# Minibinder design against a Reinekea DinB family protein

Target, a DinB family protein from Reinekea: MREIVIKNIKDRFGVLSELASSLTEVQFISKLDVPKYKTIEDHLWCIVGARESYFKALAAGKWQGFSCSLADGSDKLSYELALRQTQERFDRVLSNVLWNESTENILASLYEHETMHEGQIIRLIYGLGLEMPQSSKWA

Starting binder: MKFSDKQKKLLIRLIFATIDLADYAAYYPGSMSKEDVFNFFYSKFKDLKEDFSKEELRDLFDETFEEYKR

Folding the sequences together gives this model.
Amino acid sequence: MREIVIKNIKDRFGVLSELASSLTEVQFISKLDVPKYKTIEDHLWCIVGARESYFKALAAGKWQGFSCSLADGSDKLSYELALRQTQERFDRVLSNVLWNESTENILASLYEHETMHEGQIIRLIYGLGLEMPQSSKWA
Amino acid sequence: MKFSDKQKKLLIRLIFATIDLADYAAYYPGSMSKEDVFNFFYSKFKDLKEDFSKEELRDLFDETFEEYKR
């Protein structure tokens, strides 16, 4: 069970890295013209912060609060690097985890959070009429 | 053997997240059949079939899908 969850998290990390690198600078800051909707950048900020925060929680065995290393005004390249660095760091984080019910729940929460934002970004891409990366297409 | 309580709880969360992803990723939610979403879940969680049959996973998926419906 845990190994399958980890594999699926890694798959989602790869999809998000490819998606982020496929966007132009203009697309990166785009959103639907709907009040309170987030830009793609806003969603990626949440993804990076959540990865970093869940990694700390896994290491500590309990939730440690949310924080994100990306400062206001960070450019698209900084987001791409943060996505790639968190993706690459995951195995090392996992090797230090004491597995119990709490850390397994944290792992599942990381998967849930990642998939939620991925889905919302995909909806934004369709709503903006943008080209979908092949790894993100259904069927 | 059926799912343990812990296995069932975890599987329900994974299925729920998969349904969420499918619902957001489909431009119109009505364009994705329940069967399409199950096949997506099953394809991503194939290794579970060593512990569980496809029919057992479908039964749990169907139960979770009804819980997810708003």
């Amino acid at each position: 069970m845990r190994e399958i969850v980890i594999k699926n998290i890694k798959d989602r990390f790869g999809v998000l890295s490819e998606l982020a690198s496929s966007l132009t600078e203009v697309q990166f800051i785009s959103k639907l013209d709907v009040p309170k909707y987030k830009t793609i950048e806003d969603h990626l900020w949440c993804i990076v912060g959540a990865r970093e925060s869940y990694f700390k929680a896994l290491a500590a065995g309990k939730w440690q609060g949310f924080s994100c290393s990306l400062a206001d005004g960070s450019d698209k390249l900084s987001y791409e690097l943060a996505l790639r660095q968190t993706q690459e760091r995951f195995d090392r984080v996992l090797s230090n985890v004491l597995w119990n019910e709490s850390t397994e729940n944290i792992l599942a929460s990381l998967y849930e959070h990642e998939t939620m934002h991925e889905g919302q970004i995909i909806r934004l891409i369709y709503g903006l009429g943008l080209e979908m990366p092949q790894s993100s297409k259904w069927a | 053997m059926k799912f343990s309580d812990k296995q069932k709880k975890l599987l329900i969360r994974l299925i729920f997240a998969t349904i969420d992803l499918a619902d957001y990723a489909a431009y119109y939610p009505g364009s994705m059949s329940k069967e399409d979403v199950f096949n997506f879940f099953y394809s991503k969680f194939k290794d579970l079939k060593e512990d569980f049959s496809k029919e057992e996973l479908r039964d749990l998926f169907d139960e979770t899908f009804e819980e997810y419906k708003r």

All structures and binding outcomes here are computed predictions, not measurements.

1. With the binder's leucine 10 changed to phenylalanine and alanines 17 and 22 to lysine, predicted binding falls. In the starting design, Leu10 rests on the target's Met1 and Val5, Ala17 on its Tyr111 and Glu112, and Ala22 on its Trp138. The variant has no reliable pose. Three larger side chains may crowd these sites, though none is tested alone.

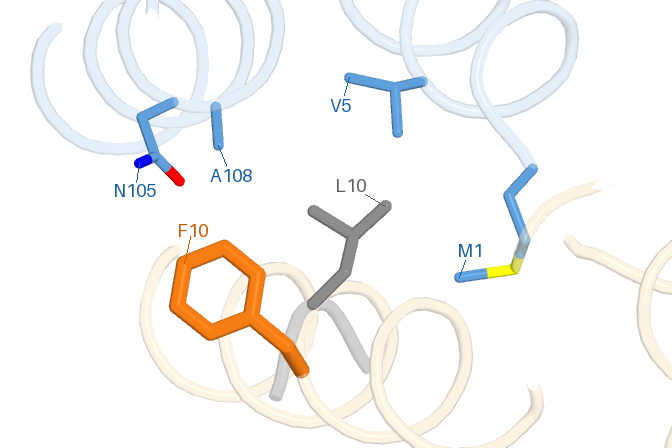
Leucine 10 to phenylalanine, laid onto the earlier pose near target Met1 and Val5, with the old side chain gray, the new one orange and target residues blue. Throughout, dashed lines are the polar contacts of just the one model drawn; the text goes by what most predictions agree on, which may be fewer bonds.

2. Should alanines 17 and 22 become arginine and phenylalanine 40 become tyrosine, the target is expected to be held more weakly. Binder Phe40, in the second helix, shares the target's Trp138 with Ala22. Again no dependable pose emerges, possibly because long, charged side chains fit poorly where the alanines sit.

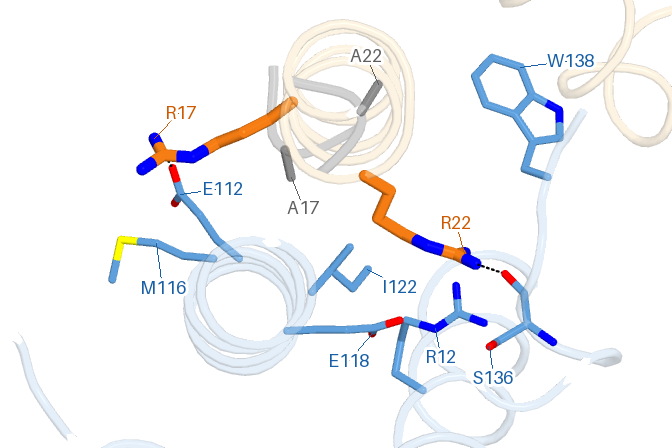
Alanines 17 and 22 to arginine, with target Glu112, Met116 and Trp138.

3. Lysine 44 to threonine, compared with the baseline, produces much tighter predicted binding. Lys44, in the binder's second helix, makes a backbone hydrogen bond with target Asn8 but puts a positive charge near target Arg12. Thr44 only grazes the target, so relief of that repulsion is the likely benefit. Binder Phe45 gains contact with target Tyr111, while binder Leu21 loses target Thr115. This becomes the baseline.

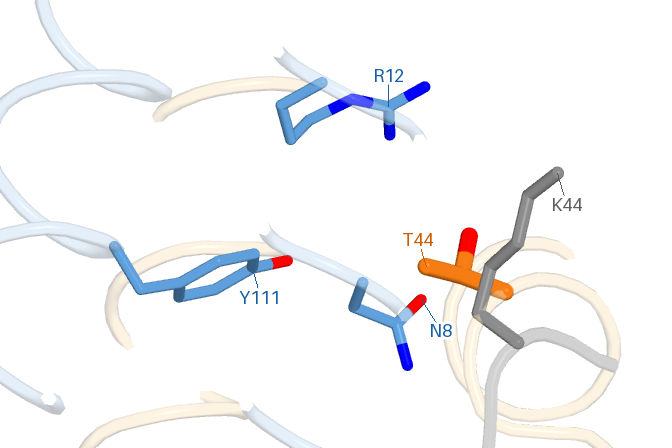
Lysine 44 to threonine, with target Asn8, Arg12 and Tyr111.

4. Next to the baseline, the variant with leucine 11 to serine, leucine 14 to isoleucine and alanine 22 to glycine is predicted to bind far worse. The binder's Leu11 covers target Met1, and its Leu14 lies against target Val5 and Tyr111. No pose is well supported. Serine gives up nonpolar surface, isoleucine changes shape and glycine tends to loosen helices, so any could contribute.

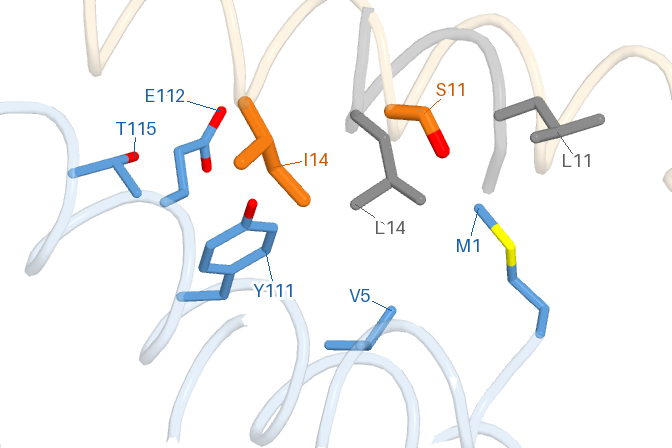
Leucine 14 to isoleucine and leucine 11 to serine, with target Met1, Val5 and Tyr111.

5. Changing aspartate 23 to leucine, proline 29 to alanine and methionine 32 to glutamate is computed to be strongly unfavorable for binding. In the baseline, binder Asp23 makes a backbone hydrogen bond with target Arg123, which Pro29 brushes, and Met32 reaches from a loop to target Trp138. The variant cannot be placed with confidence. A charge beside the tryptophan is one possible cause.

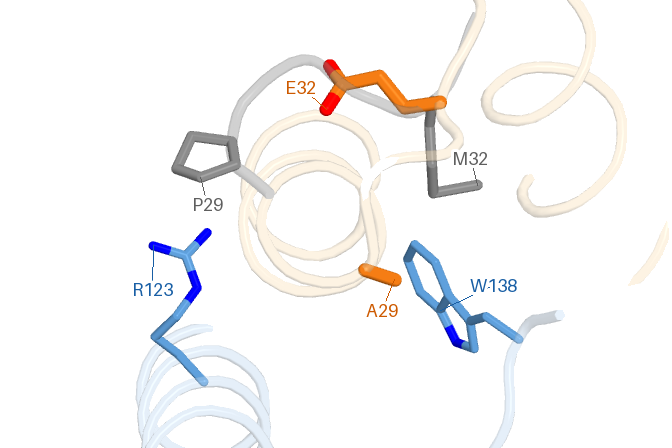
Proline 29 to alanine and methionine 32 to glutamate, laid onto the earlier pose beside target Arg123 and Trp138.

6. Should tyrosine 24 to aspartate, proline 29 to threonine and lysine 34 to arginine be made, predicted recognition of the target improves greatly. Binder Asp24 keeps the tyrosine's contacts with target Gly119, Gln120 and Arg123 and adds a salt bridge to that arginine. Thr29 settles on target Tyr126, while position 34 stays off the interface. Binder Tyr27 and Tyr28 also gain contact with Arg123, and Tyr28 with target Leu32. Charge pairing and broader packing plausibly share the credit, and all three mutations carry forward.

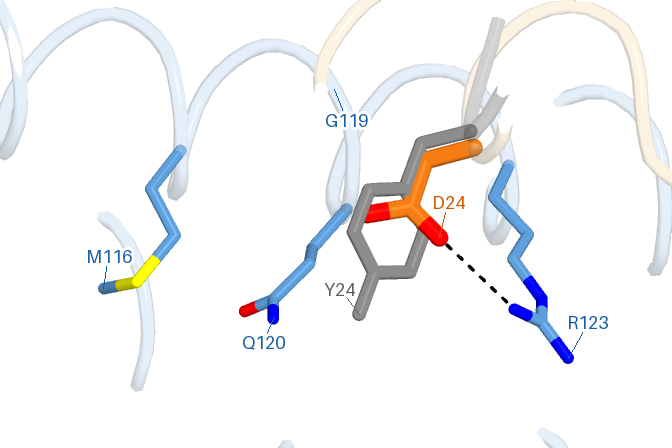
Tyrosine 24 to aspartate, with target Gly119, Gln120 and Arg123.

7. With lysine 49 changed to tyrosine, modelled binding drops sharply. Lys49, in the binder's third helix, has no lasting contact with the target, yet the variant has no reliable pose. The contacts do not explain this loss.

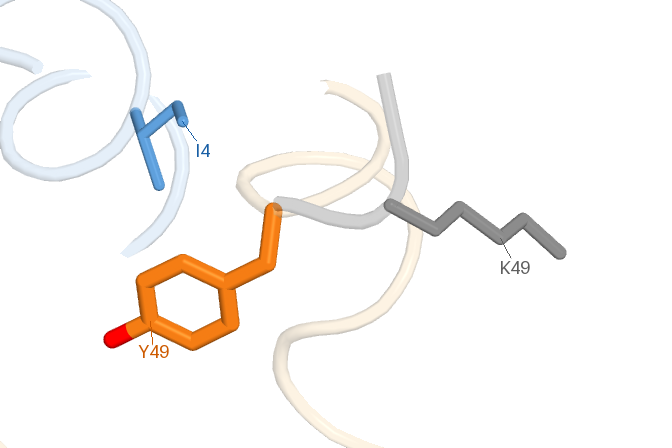
Lysine 49 to tyrosine, laid onto the earlier pose, with target Ile4.

8. Should phenylalanine 16 to arginine, threonine 44 to leucine and aspartate 51 to leucine be adopted, the target is expected to be held more tightly. Binder position 16 makes no stable contact either way, and Leu44, still uncharged, only skims target Asn8 and Arg12. Leu51, in the third helix, newly meets target Met1, while binder Ala22 loses target Trp138. The added nonpolar contact is a plausible but unisolated source of the gain. This becomes the baseline.

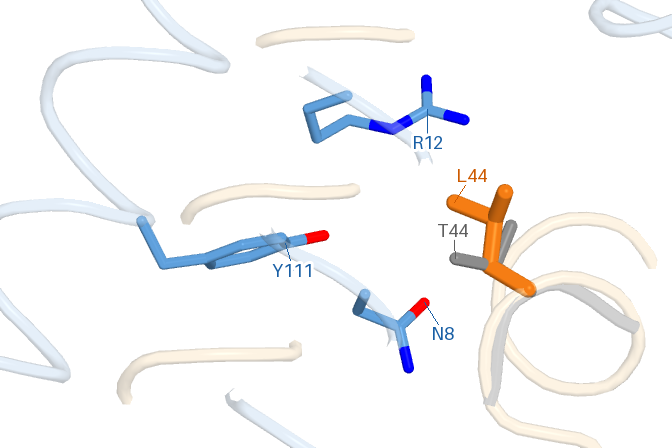
Threonine 44 to leucine, with target Asn8, Arg12 and Tyr111.

9. Alanine 26 to glycine, methionine 32 to proline and serine 43 to asparagine together produce about equivalent predicted binding. Binder positions 26 and 43 remain off the interface, and Pro32 touches target Trp138 as methionine does. Binder Ala22 regains Trp138 while Ala25 loses target Ile122, perhaps an even trade. The baseline stays.

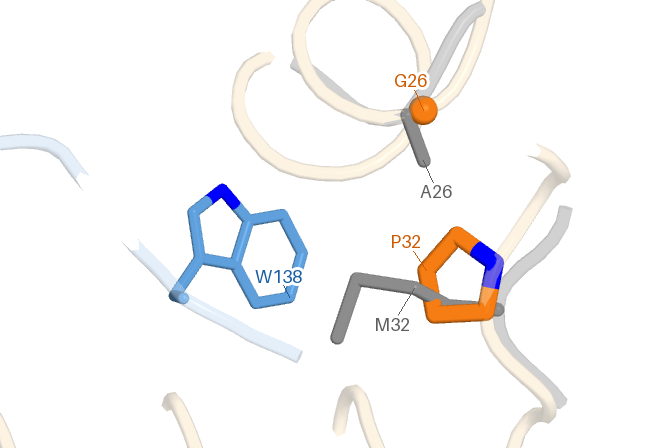
Methionine 32 to proline and alanine 26 to glycine, with target Trp138.

10. Next to the baseline, the variant with arginine 13 to glutamine, tyrosine 27 to aspartate and leucine 51 to tyrosine is predicted to bind much worse. Binder Arg13 hydrogen bonds to target Asn105 and Ser109 and forms a salt bridge with Glu112, which the shorter, neutral glutamine cannot do. The contacts of Tyr27 with target Arg123 and Leu51 with target Met1 are also at stake. With no dependable pose, the causes cannot be separated.

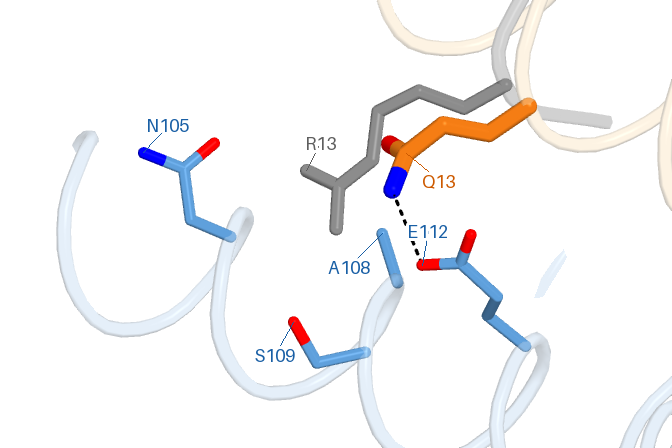
Arginine 13 to glutamine, with target Asn105, Ser109 and Glu112.

11. Changing methionine 32 to proline, glutamate 50 to asparagine and aspartate 59 to glutamate is roughly neutral for predicted binding. Binder Pro32 keeps the contact with target Trp138, and binder Asp36 joins it. Positions 50 and 59 have no stable contacts before or after, consistent with the small effect. The baseline stays.

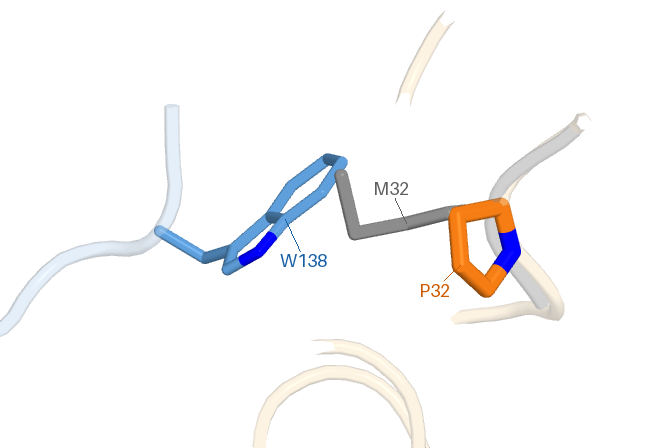
Methionine 32 to proline, with target Trp138.

12. Should aspartate 24 and leucine 44 become lysine and leucine 48 become methionine, modelled recognition deteriorates markedly. Binder Lys24 still lies against target Arg123, but the salt bridge is gone. Lys44 recovers its backbone hydrogen bond to target Asn8, along with the like charge beside target Arg12. Met48 keeps the leucine's contacts with target Met1 and Ile4, although binder Gln7 and Phe52 replace Leu51 on Met1. Two positive charges facing arginines are the likeliest cause, in agreement with variant 3.

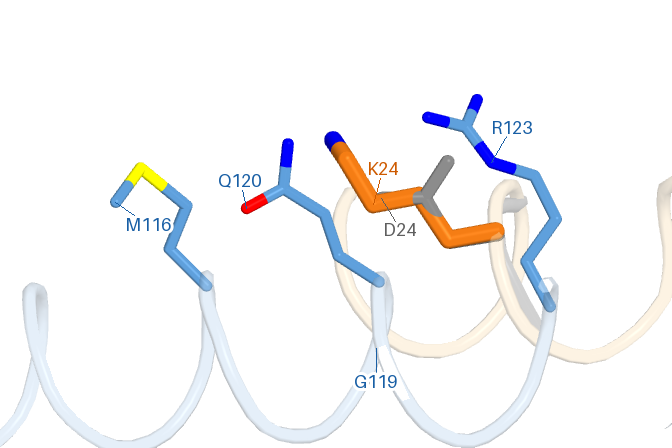
Aspartate 24 to lysine, with target Gly119, Gln120 and Arg123.

13. With methionine 32 to proline alone, predicted binding stays about level. Here binder Pro32 has no lasting contact with target Trp138, and binder Phe52 picks up target Met1. Taken with variants 9 and 11, this suggests that methionine is dispensable in this loop. The baseline stays.

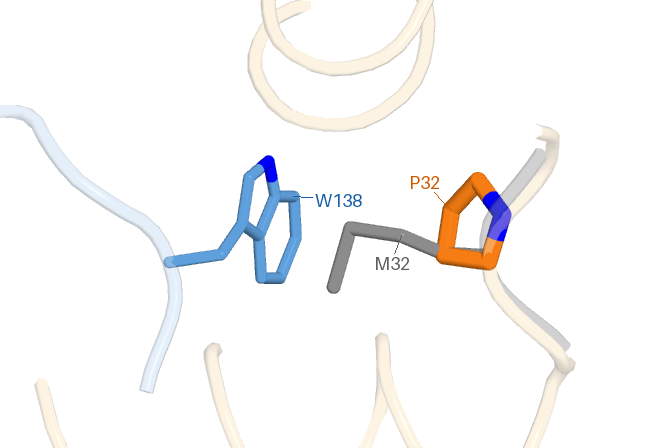
Methionine 32 to proline, with target Trp138.

14. Should phenylalanine 45 to isoleucine, leucine 51 to glutamate and phenylalanine 52 to leucine be adopted, the target is expected to be held far more weakly. Binder Phe45 lies against target Asn8 and Tyr111, whereas Ile45 just brushes Asn8. Glu51 leaves target Met1 and only grazes Ile4, and Leu52 loses a faint contact with Met1. The binder shifts, gaining a salt bridge from its Lys9 to target Glu101 but losing contacts with target Val5, Leu32 and Ile122. Reduced nonpolar packing probably lets it slip.

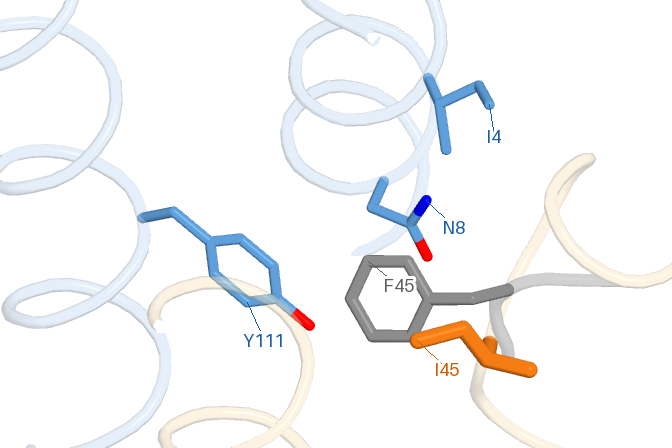
Phenylalanine 45 to isoleucine, with target Ile4, Asn8 and Tyr111.

15. Leucine 21 to asparagine, tyrosine 28 to methionine and phenylalanine 40 to valine together produce much looser predicted binding. Binder position 21 trades packing against target Glu118 and Trp138 for a hydrogen bond to the backbone of target Thr115. Met28 keeps target Arg123 and Gly127 but misses Leu32 and Tyr126, which the tyrosine reaches. Val40 still touches Trp138, while binder Asp24 swaps its packing on Arg123 for target Gln120. One hydrogen bond apparently cannot repay the lost surface.

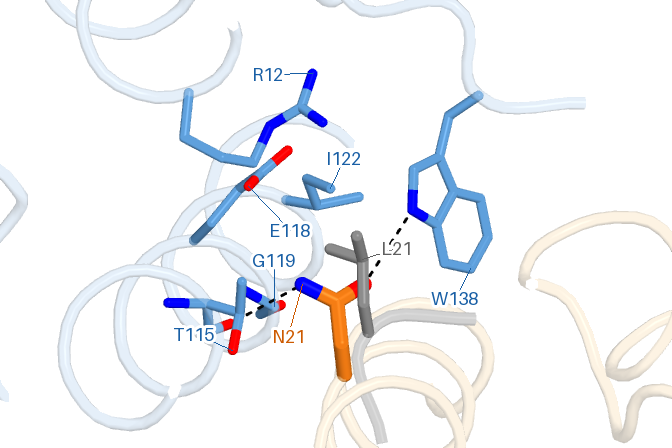
Leucine 21 to asparagine, with target Thr115, Glu118 and Trp138.

16. Next to the baseline, the variant with leucine 11 to methionine, alanine 17 to leucine and tyrosine 27 to histidine is predicted to bind far worse. The original binder residues touch target Met1, Tyr111 and Arg123 respectively, and the variant has no reliable pose. Lysine, arginine and leucine at position 17 all accompany losses, suggesting limited room, although each comes with other mutations.

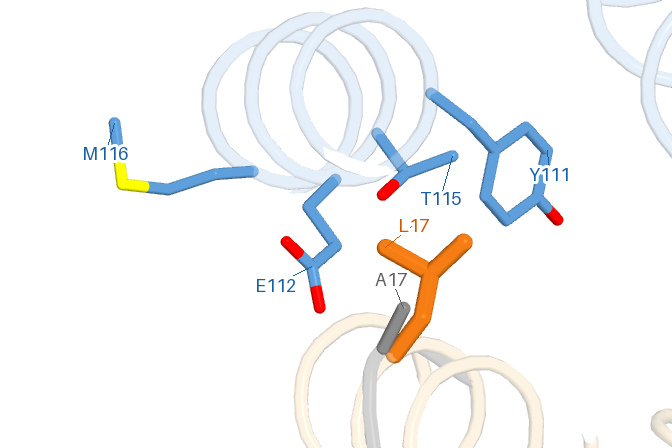
Alanine 17 to leucine, laid onto the earlier pose near target Tyr111, Glu112 and Thr115.

The best design is variant 8, which has a confidently modelled interface and is predicted to bind far better than the start. It carries Arg16, Asp24, Thr29, Arg34, Leu44 and Leu51.

Final binder: MKFSDKQKKLLIRLIRATIDLADDAAYYTGSMSREDVFNFFYSLFKDLKELFSKEELRDLFDETFEEYKR

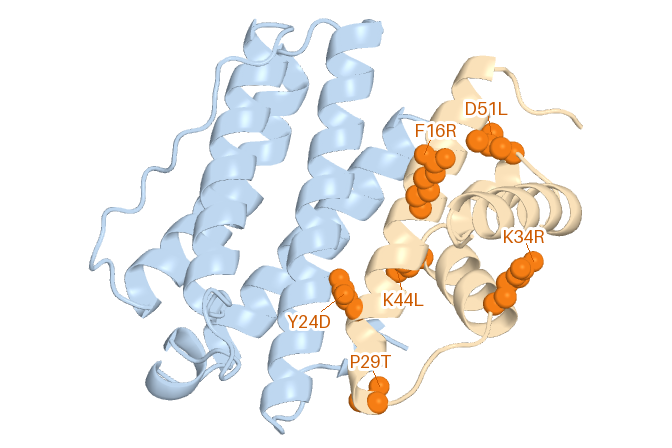
The final complex, with the target pale blue, the binder pale orange and the side chains that differ from the start as orange spheres.

The predictions favor a binder whose first helix carries most of the interface. Its Arg13 pairs with target Glu112 and its Asp24 with target Arg123, while Tyr27, Tyr28 and Thr29 cover the region around target Arg123 and Tyr126. Nonpolar side chains suit the rest: Leu10, Leu11, Leu14, Leu48 and Leu51 around the target's Met1, Ile4 and Val5; Phe45 and a small Ala17 against its Tyr111; and Leu21, Ala25 and Phe40 on its Trp138. Position 32 accepts methionine or proline.

The clearest preference, backed by a single mutation, is an uncharged residue at binder position 44, near target Arg12. Tyrosine at 49 is also disfavored on its own, for unclear reasons. Combined mutations suggest avoiding positive charge at 24, bulk at 17 and 22, and smaller or more polar replacements for the leucines and aromatic residues that line the interface.